Side-chain changes in a minibinder for a Sel1 repeat protein

An aspartate stands out on the target, a Sel1 repeat protein from Lachnospiraceae: beside a largely hydrophobic stretch of helices, it gathers tyrosine, lysine and arginine side chains from a 63-residue minibinder. All structures and shifts in binding described here are computed predictions, not experimental observations.

Target sequence: MENIFKMDGEDEYRKGLEQLISNEQYNLRKALCYFCEAAEKQHVEAMFQAGCLYLFGEPQIARNVLKATEYIKMSADAGISIAKDYMAICYLLGIVVEKKEEFAIQLLEENFNSGDTLASYILSDIYQNGCGTINQDEKKSEMYNFIARQNNIPGAEEQFRSILLHNINPTLKK

Starting binder: MSDKEKEKELLKELEKAVLSGASDEEKAEKYYKFRQMALKNGKDLNYVKAKFIYVQYKKLRRQ

Modelled complex:
Amino acid sequence: MENIFKMDGEDEYRKGLEQLISNEQYNLRKALCYFCEAAEKQHVEAMFQAGCLYLFGEPQIARNVLKATEYIKMSADAGISIAKDYMAICYLLGIVVEKKEEFAIQLLEENFNSGDTLASYILSDIYQNGCGTINQDEKKSEMYNFIARQNNIPGAEEQFRSILLHNINPTLKK
Amino acid sequence: MSDKEKEKELLKELEKAVLSGASDEEKAEKYYKFRQMALKNGKDLNYVKAKFIYVQYKKLRRQ
């Protein structure tokens, strides 16, 4: 009990989750209010949730890509892996931010090396056809695709990723 | 149909709705159905959001 740390905004965050997940009441506006309150208290997961609600274009919440990206960037800067993937997409395609394709690849590869499955799917797609200044590379595309498929089960993928990278690209060092 | 097969079908329906530019109401309904089935199958919210973000990425790539 003494080792349970309660972050600022945790009560608001949990209330937001209850609204978001509840089968009895599907109320995205109420969830958003709670997530925004928690985000004002620097709750990082709530920043991501609020950003996603603005991003998805829900009937109860007017879609707002600028607000979505502001919230998601704050959570990405605080280390939320999926939020970093979204920001990498923004840099890759020049959405809301200046296009920086090489930086986007760097962010995605950092997330990939930390075990993030979404980054694997995105990297596979980028190398399948190329993207802007990033040249097509069928071998890299197949490598990332194979790893993405193997990493669909959370918690098991790090061991397999190292083995598969070695087998697919034998010149690749650890 | 198994719950795992139903989850895959619901994800395909969501993907189709997003890629075809369906109304916000239709996308929200399909996202909700996919999310609830994925949660029933033991997936967490990050899994669900990752799938949706990837579908949005694919739509944006087609521009």
């Amino acid at each position: 009990m003494e080792n349970i740390f309660k972050m600022d905004g945790e009560d608001e965050y949990r209330k937001g989750l209850e609204q978001l997940i509840s089968n009895e009441q599907y109320n995205l506006r109420k969830a958003l209010c709670y997530f925004c309150e928690a985000a004002e208290k620097q709750h990082v997961e709530a920043m991501f949730q609020a950003g996603c609600l603005y991003l998805f274009g829900e009937p109860q919440i007017a879609r707002n890509v600028l607000k979505a990206t502001e919230y998601i960037k704050m959570s990405a800067d605080a280390g939320i892996s999926i939020a970093k993937d979204y920001m990498a997409i923004c840099y890759l395609l020049g959405i809301v931010v200046e296009k920086k394709e090489e930086f986007a690849i760097q962010l995605l590869e950092e997330n990939f090396n930390s075990g993030d499955t979404l980054a694997s799917y995105i990297l596979s797609d980028i190398y399948q056809n190329g993207c802007g200044t990033i040249n097509q590379d069928e071998k890299k595309s197949e490598m990332y695709n194979f790893i993405a498929r193997q990493n669909n089960i959370p918690g098991a993928e790090e061991q397999f990723r190292s083995i598969l990278l070695h087998n697919i690209n034998p010149t690749l060092k650890k | 149909m198994s719950d795992k097969e139903k989850e895959k079908e619901l994800l395909k329906e969501l993907e189709k709705a997003v890629l075809s530019g369906a109304s916000d109401e239709e996308k929200a309904e399909k996202y909700y159905k996919f999310r609830q089935m994925a949660l029933k199958n033991g997936k967490d919210l990050n899994y669900v959001k990752a799938k949706f973000i990837y579908v949005q990425y694919k739509k944006l790539r087609r521009q």

That aspartate is Asp125. The binder's third helix runs from it across target Leu118, Phe48 and Phe56, while the second helix lies against target Leu20, Asn23 and Pro59. Each variant is made from, and compared with, the current lead, initially the starting binder.

1. Problem: Binder Lys49, in the third helix, rests against target Phe48 and Cys52 and hydrogen-bonds to Gln49. What follows from changing lysine 49 to asparagine? Solution: Predicted affinity increases greatly, and this variant becomes the current lead. Asn49 keeps those contacts and adds target Phe56. Binder Leu39 and Leu45 gain contact with target Ile21 and Leu20, respectively, while binder Arg61 loses a hydrogen bond to the Asp125 backbone. A short, neutral side chain probably suits this aromatic patch better than a long, charged one.

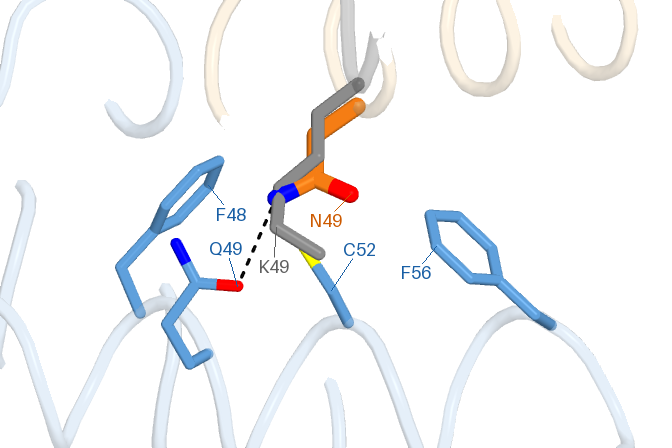
Lysine 49 to asparagine, with the old side chain gray, the new one orange, and target Phe48, Gln49, Cys52 and Phe56 blue. Each close-up shows one of several predicted models, with close polar atoms joined by dashes; the description keeps to bonds found in a majority of the models.

2. Problem: Binder Gln36, in the second helix, hydrogen-bonds to target Asn23 and the Ile21 backbone. What if we shorten glutamine 36 to asparagine? Solution: Predicted affinity is about the same, and the lead stands. Asn36 has no lasting contact, which suggests those bonds contribute little net stability.

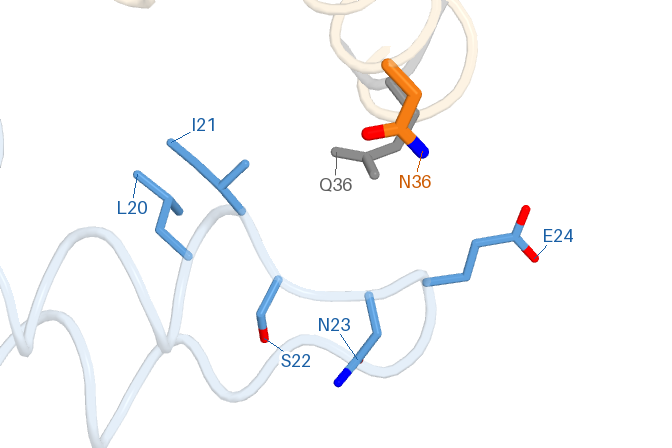
Glutamine 36 to asparagine, near target Ile21, Ser22 and Asn23.

3. Problem: In the same helix, binder Tyr32 touches target Asn23 and hydrogen-bonds to its side chain and backbone. How does changing tyrosine 32 to phenylalanine fare? Solution: Expected affinity hardly moves, so tyrosine stays. Phe32 lies against target Asn23 and Gln25, and binder Gln36 bonds to the backbone of target Ser22, perhaps offsetting the missing hydroxyl.

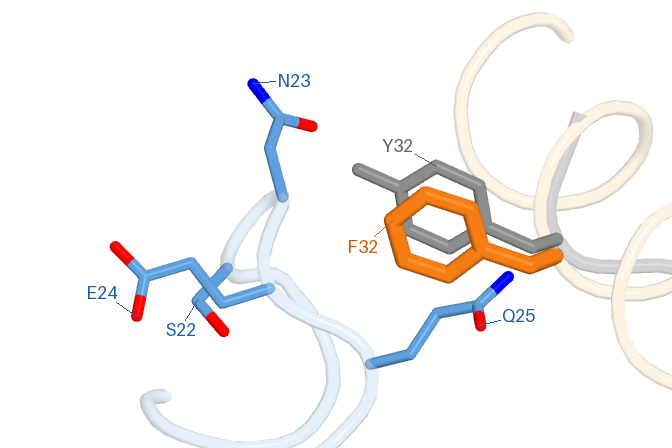
Tyrosine 32 to phenylalanine, beside target Asn23 and Gln25.

4. Problem: Binder Glu9, in the first helix, makes no lasting target contact. What does changing glutamate 9 to lysine do? Solution: Predicted affinity holds level, and the change is set aside. Lys9 also stays clear of the target, which probably explains why reversing the charge matters little.

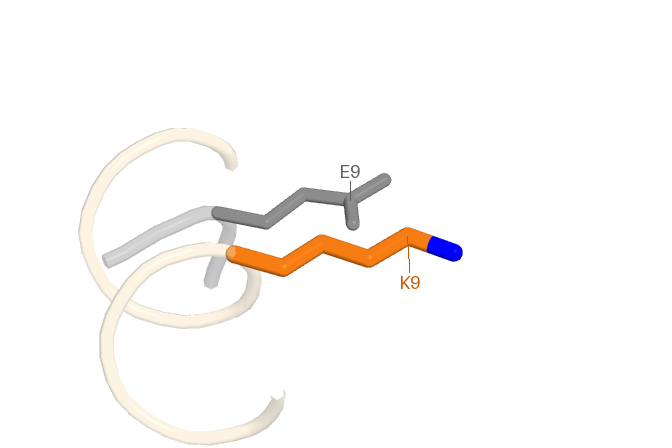
Glutamate 9 to lysine, with no target residue near enough to draw.

5. Problem: Binder Ile53, in the third helix, sits against target Phe48. What happens on changing isoleucine 53 to asparagine? Solution: The change is predicted to destabilize the complex severely and is dropped. The binder can no longer be placed reliably, so its contacts are unknown. A polar amide is plausibly costly to bury on this hydrophobic surface.

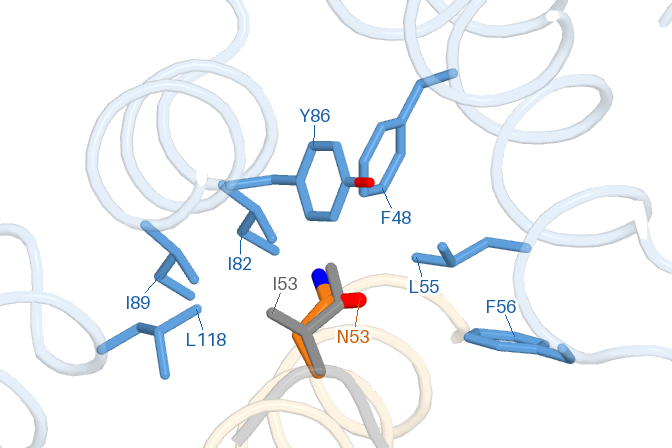
Isoleucine 53 to asparagine, laid onto the lead's pose among target Phe48, Phe56, Ile82 and Leu118.

6. Problem: At that same contact with target Phe48, what about changing isoleucine 53 to tryptophan? Solution: Predicted affinity decreases sharply, and isoleucine stays. Again no trustworthy binding arrangement emerges. Tryptophan is hydrophobic but much larger, so size seems to matter here as well as polarity.

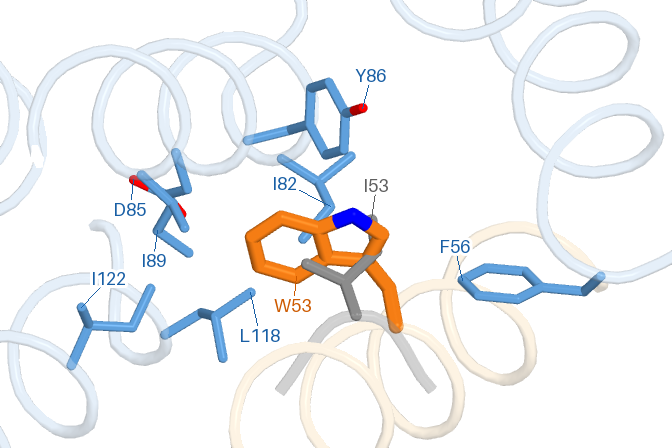
Isoleucine 53 to tryptophan, among target Phe56, Ile82, Tyr86, Ile89 and Leu118.

7. Problem: Binder Leu39, in the second helix, leans on target Ile21. What comes of changing leucine 39 to valine? Solution: The complex is predicted to be about as stable, and the lead stands. Val39 still reaches Ile21, and polar contacts gained and lost elsewhere may cancel.

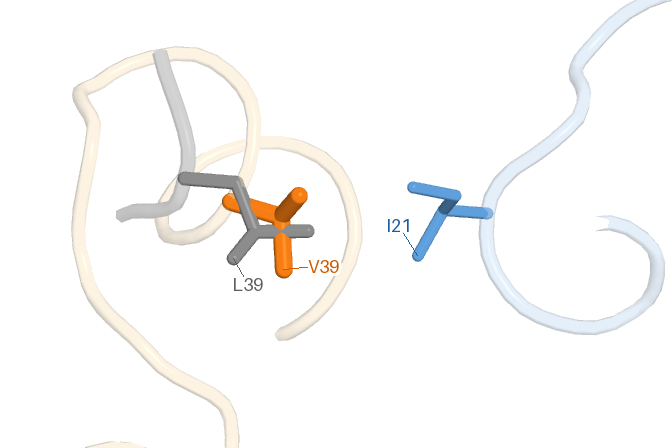
Leucine 39 to valine, next to target Ile21.

8. Problem: Binder Gln56, in the third helix, only grazes target Leu55. How does the complex respond to changing glutamine 56 to leucine? Solution: The change is expected to enhance affinity and is carried into the current lead. Leu56 settles against target Leu55 and Phe56, and binder Ile53 also reaches that ring. Leucine likely extends the hydrophobic cluster in a way the amide cannot.

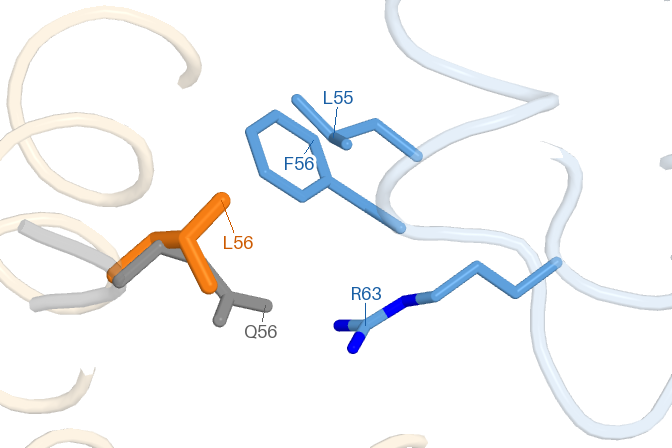
Glutamine 56 to leucine, with target Leu55, Phe56 and Arg63.

9. Problem: Binder Ala50, in the third helix, touches target Ile82. What is the effect of changing alanine 50 to serine? Solution: Predicted affinity decreases, so alanine stays. Ser50 still touches Ile82, but binder Asn46 loses its hydrogen bond to target Glu45, and binder Tyr32 leaves target Tyr26. The hydroxyl may be poorly accommodated against a nonpolar neighbour.

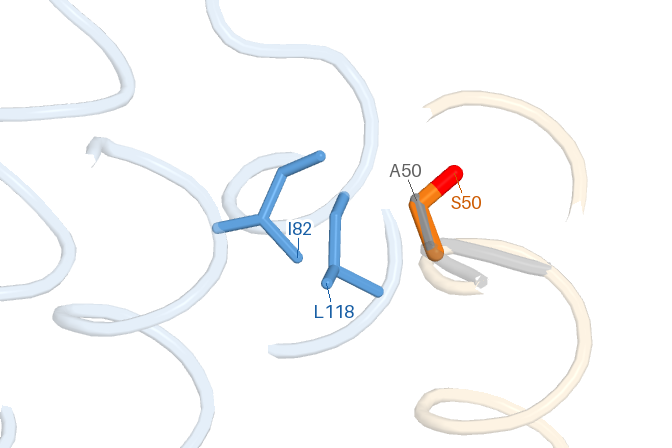
Alanine 50 to serine, near target Ile82 and Leu118.

10. Problem: Late in the third helix, binder Leu60 brushes target Leu93 and Ile95. What if we change leucine 60 to valine? Solution: Expected affinity is essentially unchanged, and leucine remains. Val60 and binder Tyr57 both meet Leu93, while binder Ile53 loses target Phe56 and Leu118, possibly an even trade.

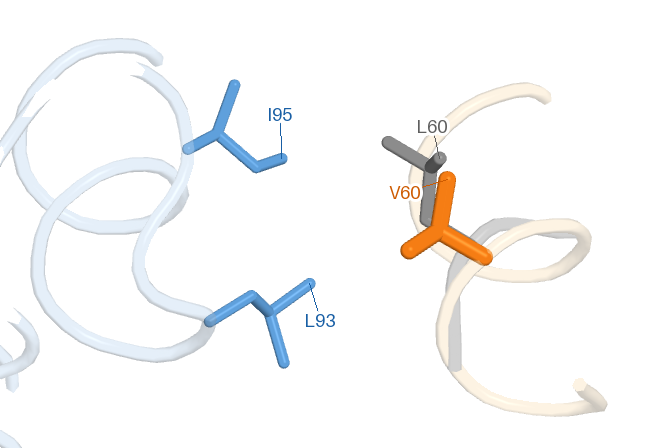
Leucine 60 to valine, beside target Leu93 and Ile95.

11. Problem: Binder Gln36 still bonds to target Asn23 and the Ile21 backbone. What does changing glutamine 36 to lysine bring? Solution: No clear shift in affinity is predicted, and the lead stands. Like asparagine, lysine finds no steady partner, again suggesting that these hydrogen bonds are dispensable.

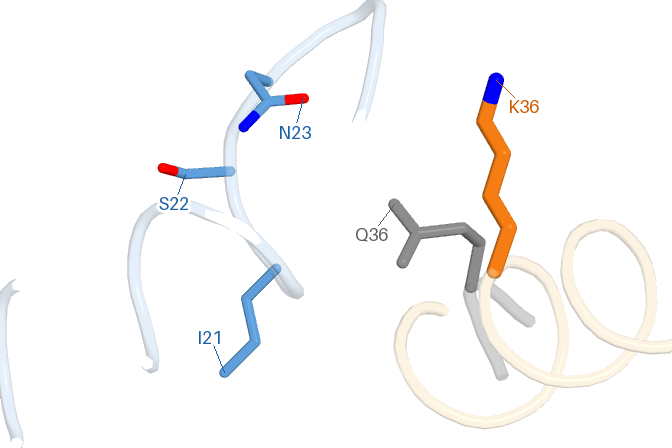
Glutamine 36 to lysine, near target Ile21, Ser22 and Asn23.

12. Problem: Binder Arg35, in the second helix, lies on target Leu20 and hydrogen-bonds to its backbone. How does changing arginine 35 to tyrosine compare? Solution: Predicted affinity is similar, so arginine is kept. Tyr35 preserves both interactions and adds contact with target Tyr26. Apparently either side chain can fill this role.

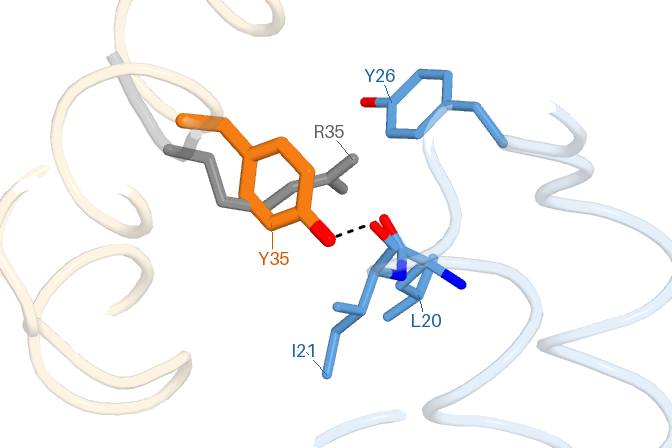
Arginine 35 to tyrosine, with target Leu20, Ile21 and Tyr26.

13. Problem: Binder Tyr54, in the third helix, covers target Leu118, Tyr121 and Ile122. What follows from changing tyrosine 54 to leucine? Solution: The change is expected to reduce affinity and is not kept. Leu54 retains Leu118 and Tyr121 but misses Ile122. Binder Ile53 also loses target Leu118, and binder Asn46 its bond to target Glu45. The broad ring probably fills this surface more completely.

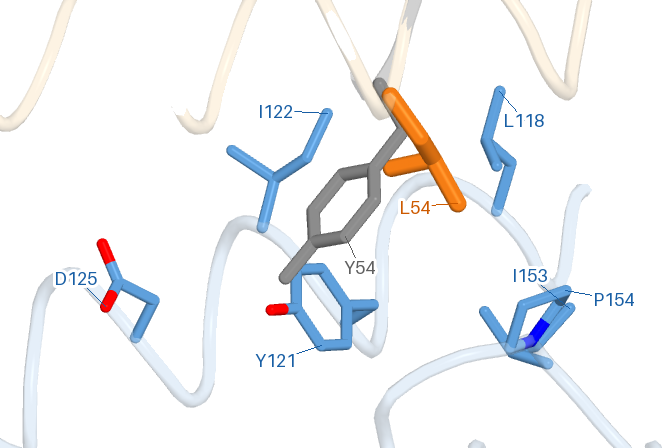
Tyrosine 54 to leucine, with target Leu118, Tyr121 and Ile122.

14. Problem: Binder Asp24, early in the second helix, touches the target loop at Glu58 and Pro59. What happens on changing aspartate 24 to histidine? Solution: Modelled stability stays about level, and the lead stands. His24 keeps both contacts and hydrogen-bonds to Glu58. Competition from water may leave such a bond worth little.

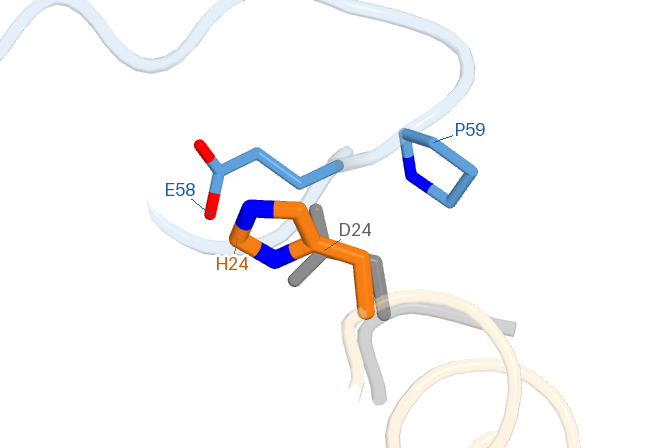
Aspartate 24 to histidine, beside target Glu58 and Pro59.

15. Problem: Binder Ile53 now contacts target Phe48, Phe56 and Leu118. What results from changing isoleucine 53 to valine? Solution: This is predicted to destabilize the complex, so isoleucine stays. Val53 touches target Ile82 and Leu118 but neither phenylalanine, and binder Asn46 loses its bonds to target Glu45 and Gln49. Taken with asparagine and tryptophan, this suggests a site that needs a nonpolar side chain of closely matched size.

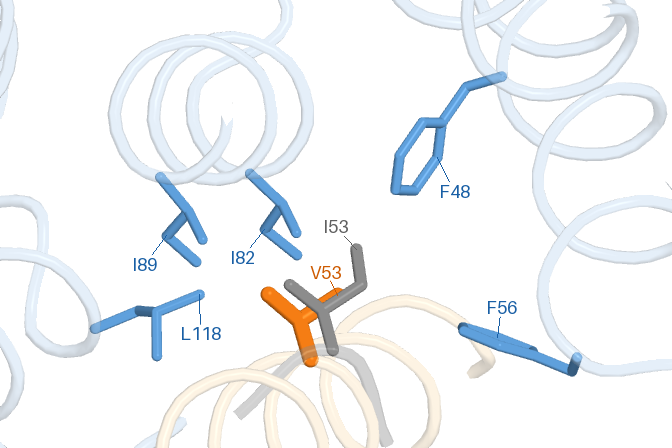
Isoleucine 53 to valine, among target Phe48, Phe56, Ile82 and Leu118.

16. Problem: In the current lead, binder Tyr31 in the second helix has no persistent target contact. What does changing tyrosine 31 to arginine do? Solution: It is predicted to stabilize the complex, and this variant becomes the current lead. Arg31 lies against target Phe56. Binder Arg35 gains a hydrogen bond to target Tyr26 and binder Leu60 meets target Leu93, though binder Leu56 leaves target Leu55. Attraction between arginine's positive charge and the aromatic ring is a plausible reason.

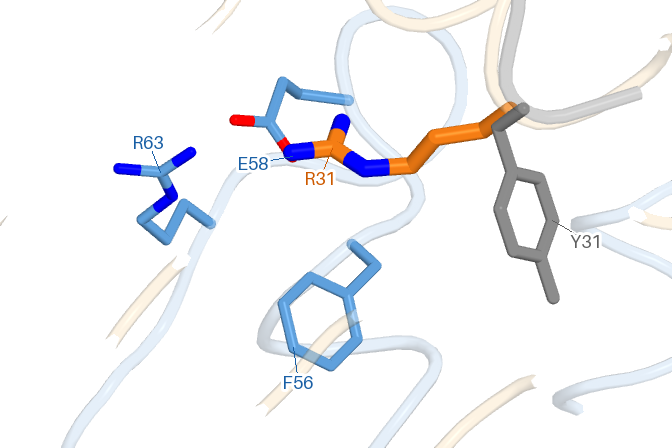
Tyrosine 31 to arginine, with target Phe56, Glu58 and Arg63.

17. Problem: Binder Lys12, in the first helix, has no regular partner on the target. What if we change lysine 12 to glutamate? Solution: Predicted affinity barely shifts, and lysine remains. Glu12 has no partner either, so its charge presumably has little bearing on the interface.

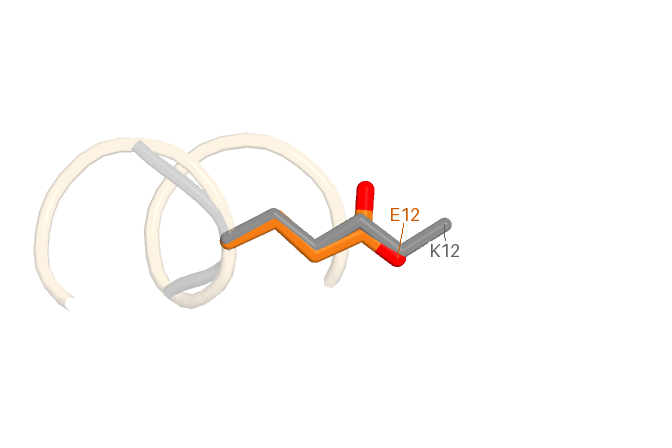
Lysine 12 to glutamate, with no target residue close enough to show.

18. Problem: Binder Leu39 still rests on target Ile21. How does changing leucine 39 to phenylalanine turn out? Solution: Expected affinity is much the same, and the lead stands. Phe39 keeps the contact, while binder Arg35 stops packing against target Leu20. Since valine behaves similarly, this position seems to accept hydrophobic side chains of varied size.

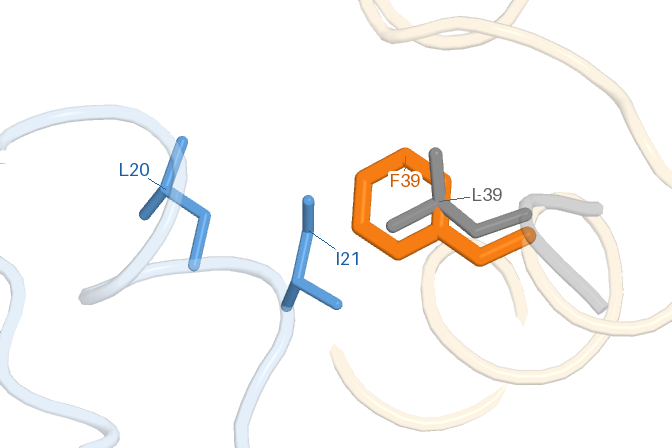
Leucine 39 to phenylalanine, near target Leu20 and Ile21.

The best design overall is variant 16, which combines lysine 49 to asparagine, glutamine 56 to leucine and tyrosine 31 to arginine. Its predicted affinity is far above that of the starting binder, and its interface is modelled with confidence.

Final binder: MSDKEKEKELLKELEKAVLSGASDEEKAEKRYKFRQMALKNGKDLNYVNAKFIYVLYKKLRRQ

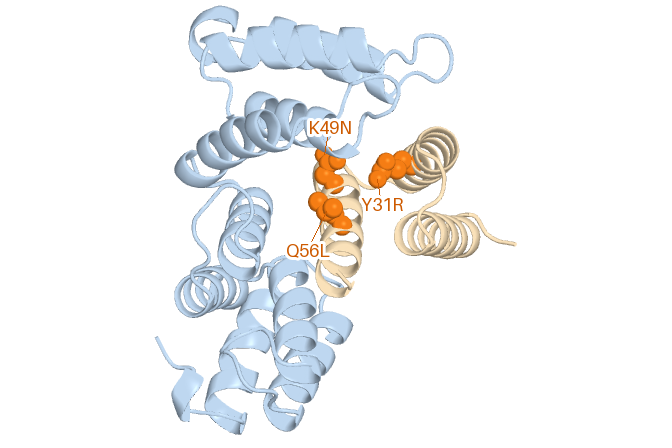
The whole final complex, with the target pale blue, the binder pale orange and the side chains that differ from the start as orange spheres.

What, then, does this target want from a binder? The predictions favor a third helix fitted closely to the hydrophobic surface around target Phe48, Phe56, Ile82 and Leu118. On the binder, that means a compact, neutral asparagine at 49, a small nonpolar alanine at 50, isoleucine at 53, a broad tyrosine ring at 54 and a hydrophobic leucine at 56, with arginine at 31 reaching target Phe56 from the second helix. Binder Tyr57 and Arg61 engage target Asp125 in the final model, although no variant tests their worth.

The predictions argue most strongly against a polar or bulky side chain at binder position 53 and against lysine at 49. They also disfavor trimming 53 or 54 and adding a hydroxyl at 50. The changes tried at 9, 12, 24, 32, 35, 36, 39 and 60 make little predicted difference, even where hydrogen bonds come or go.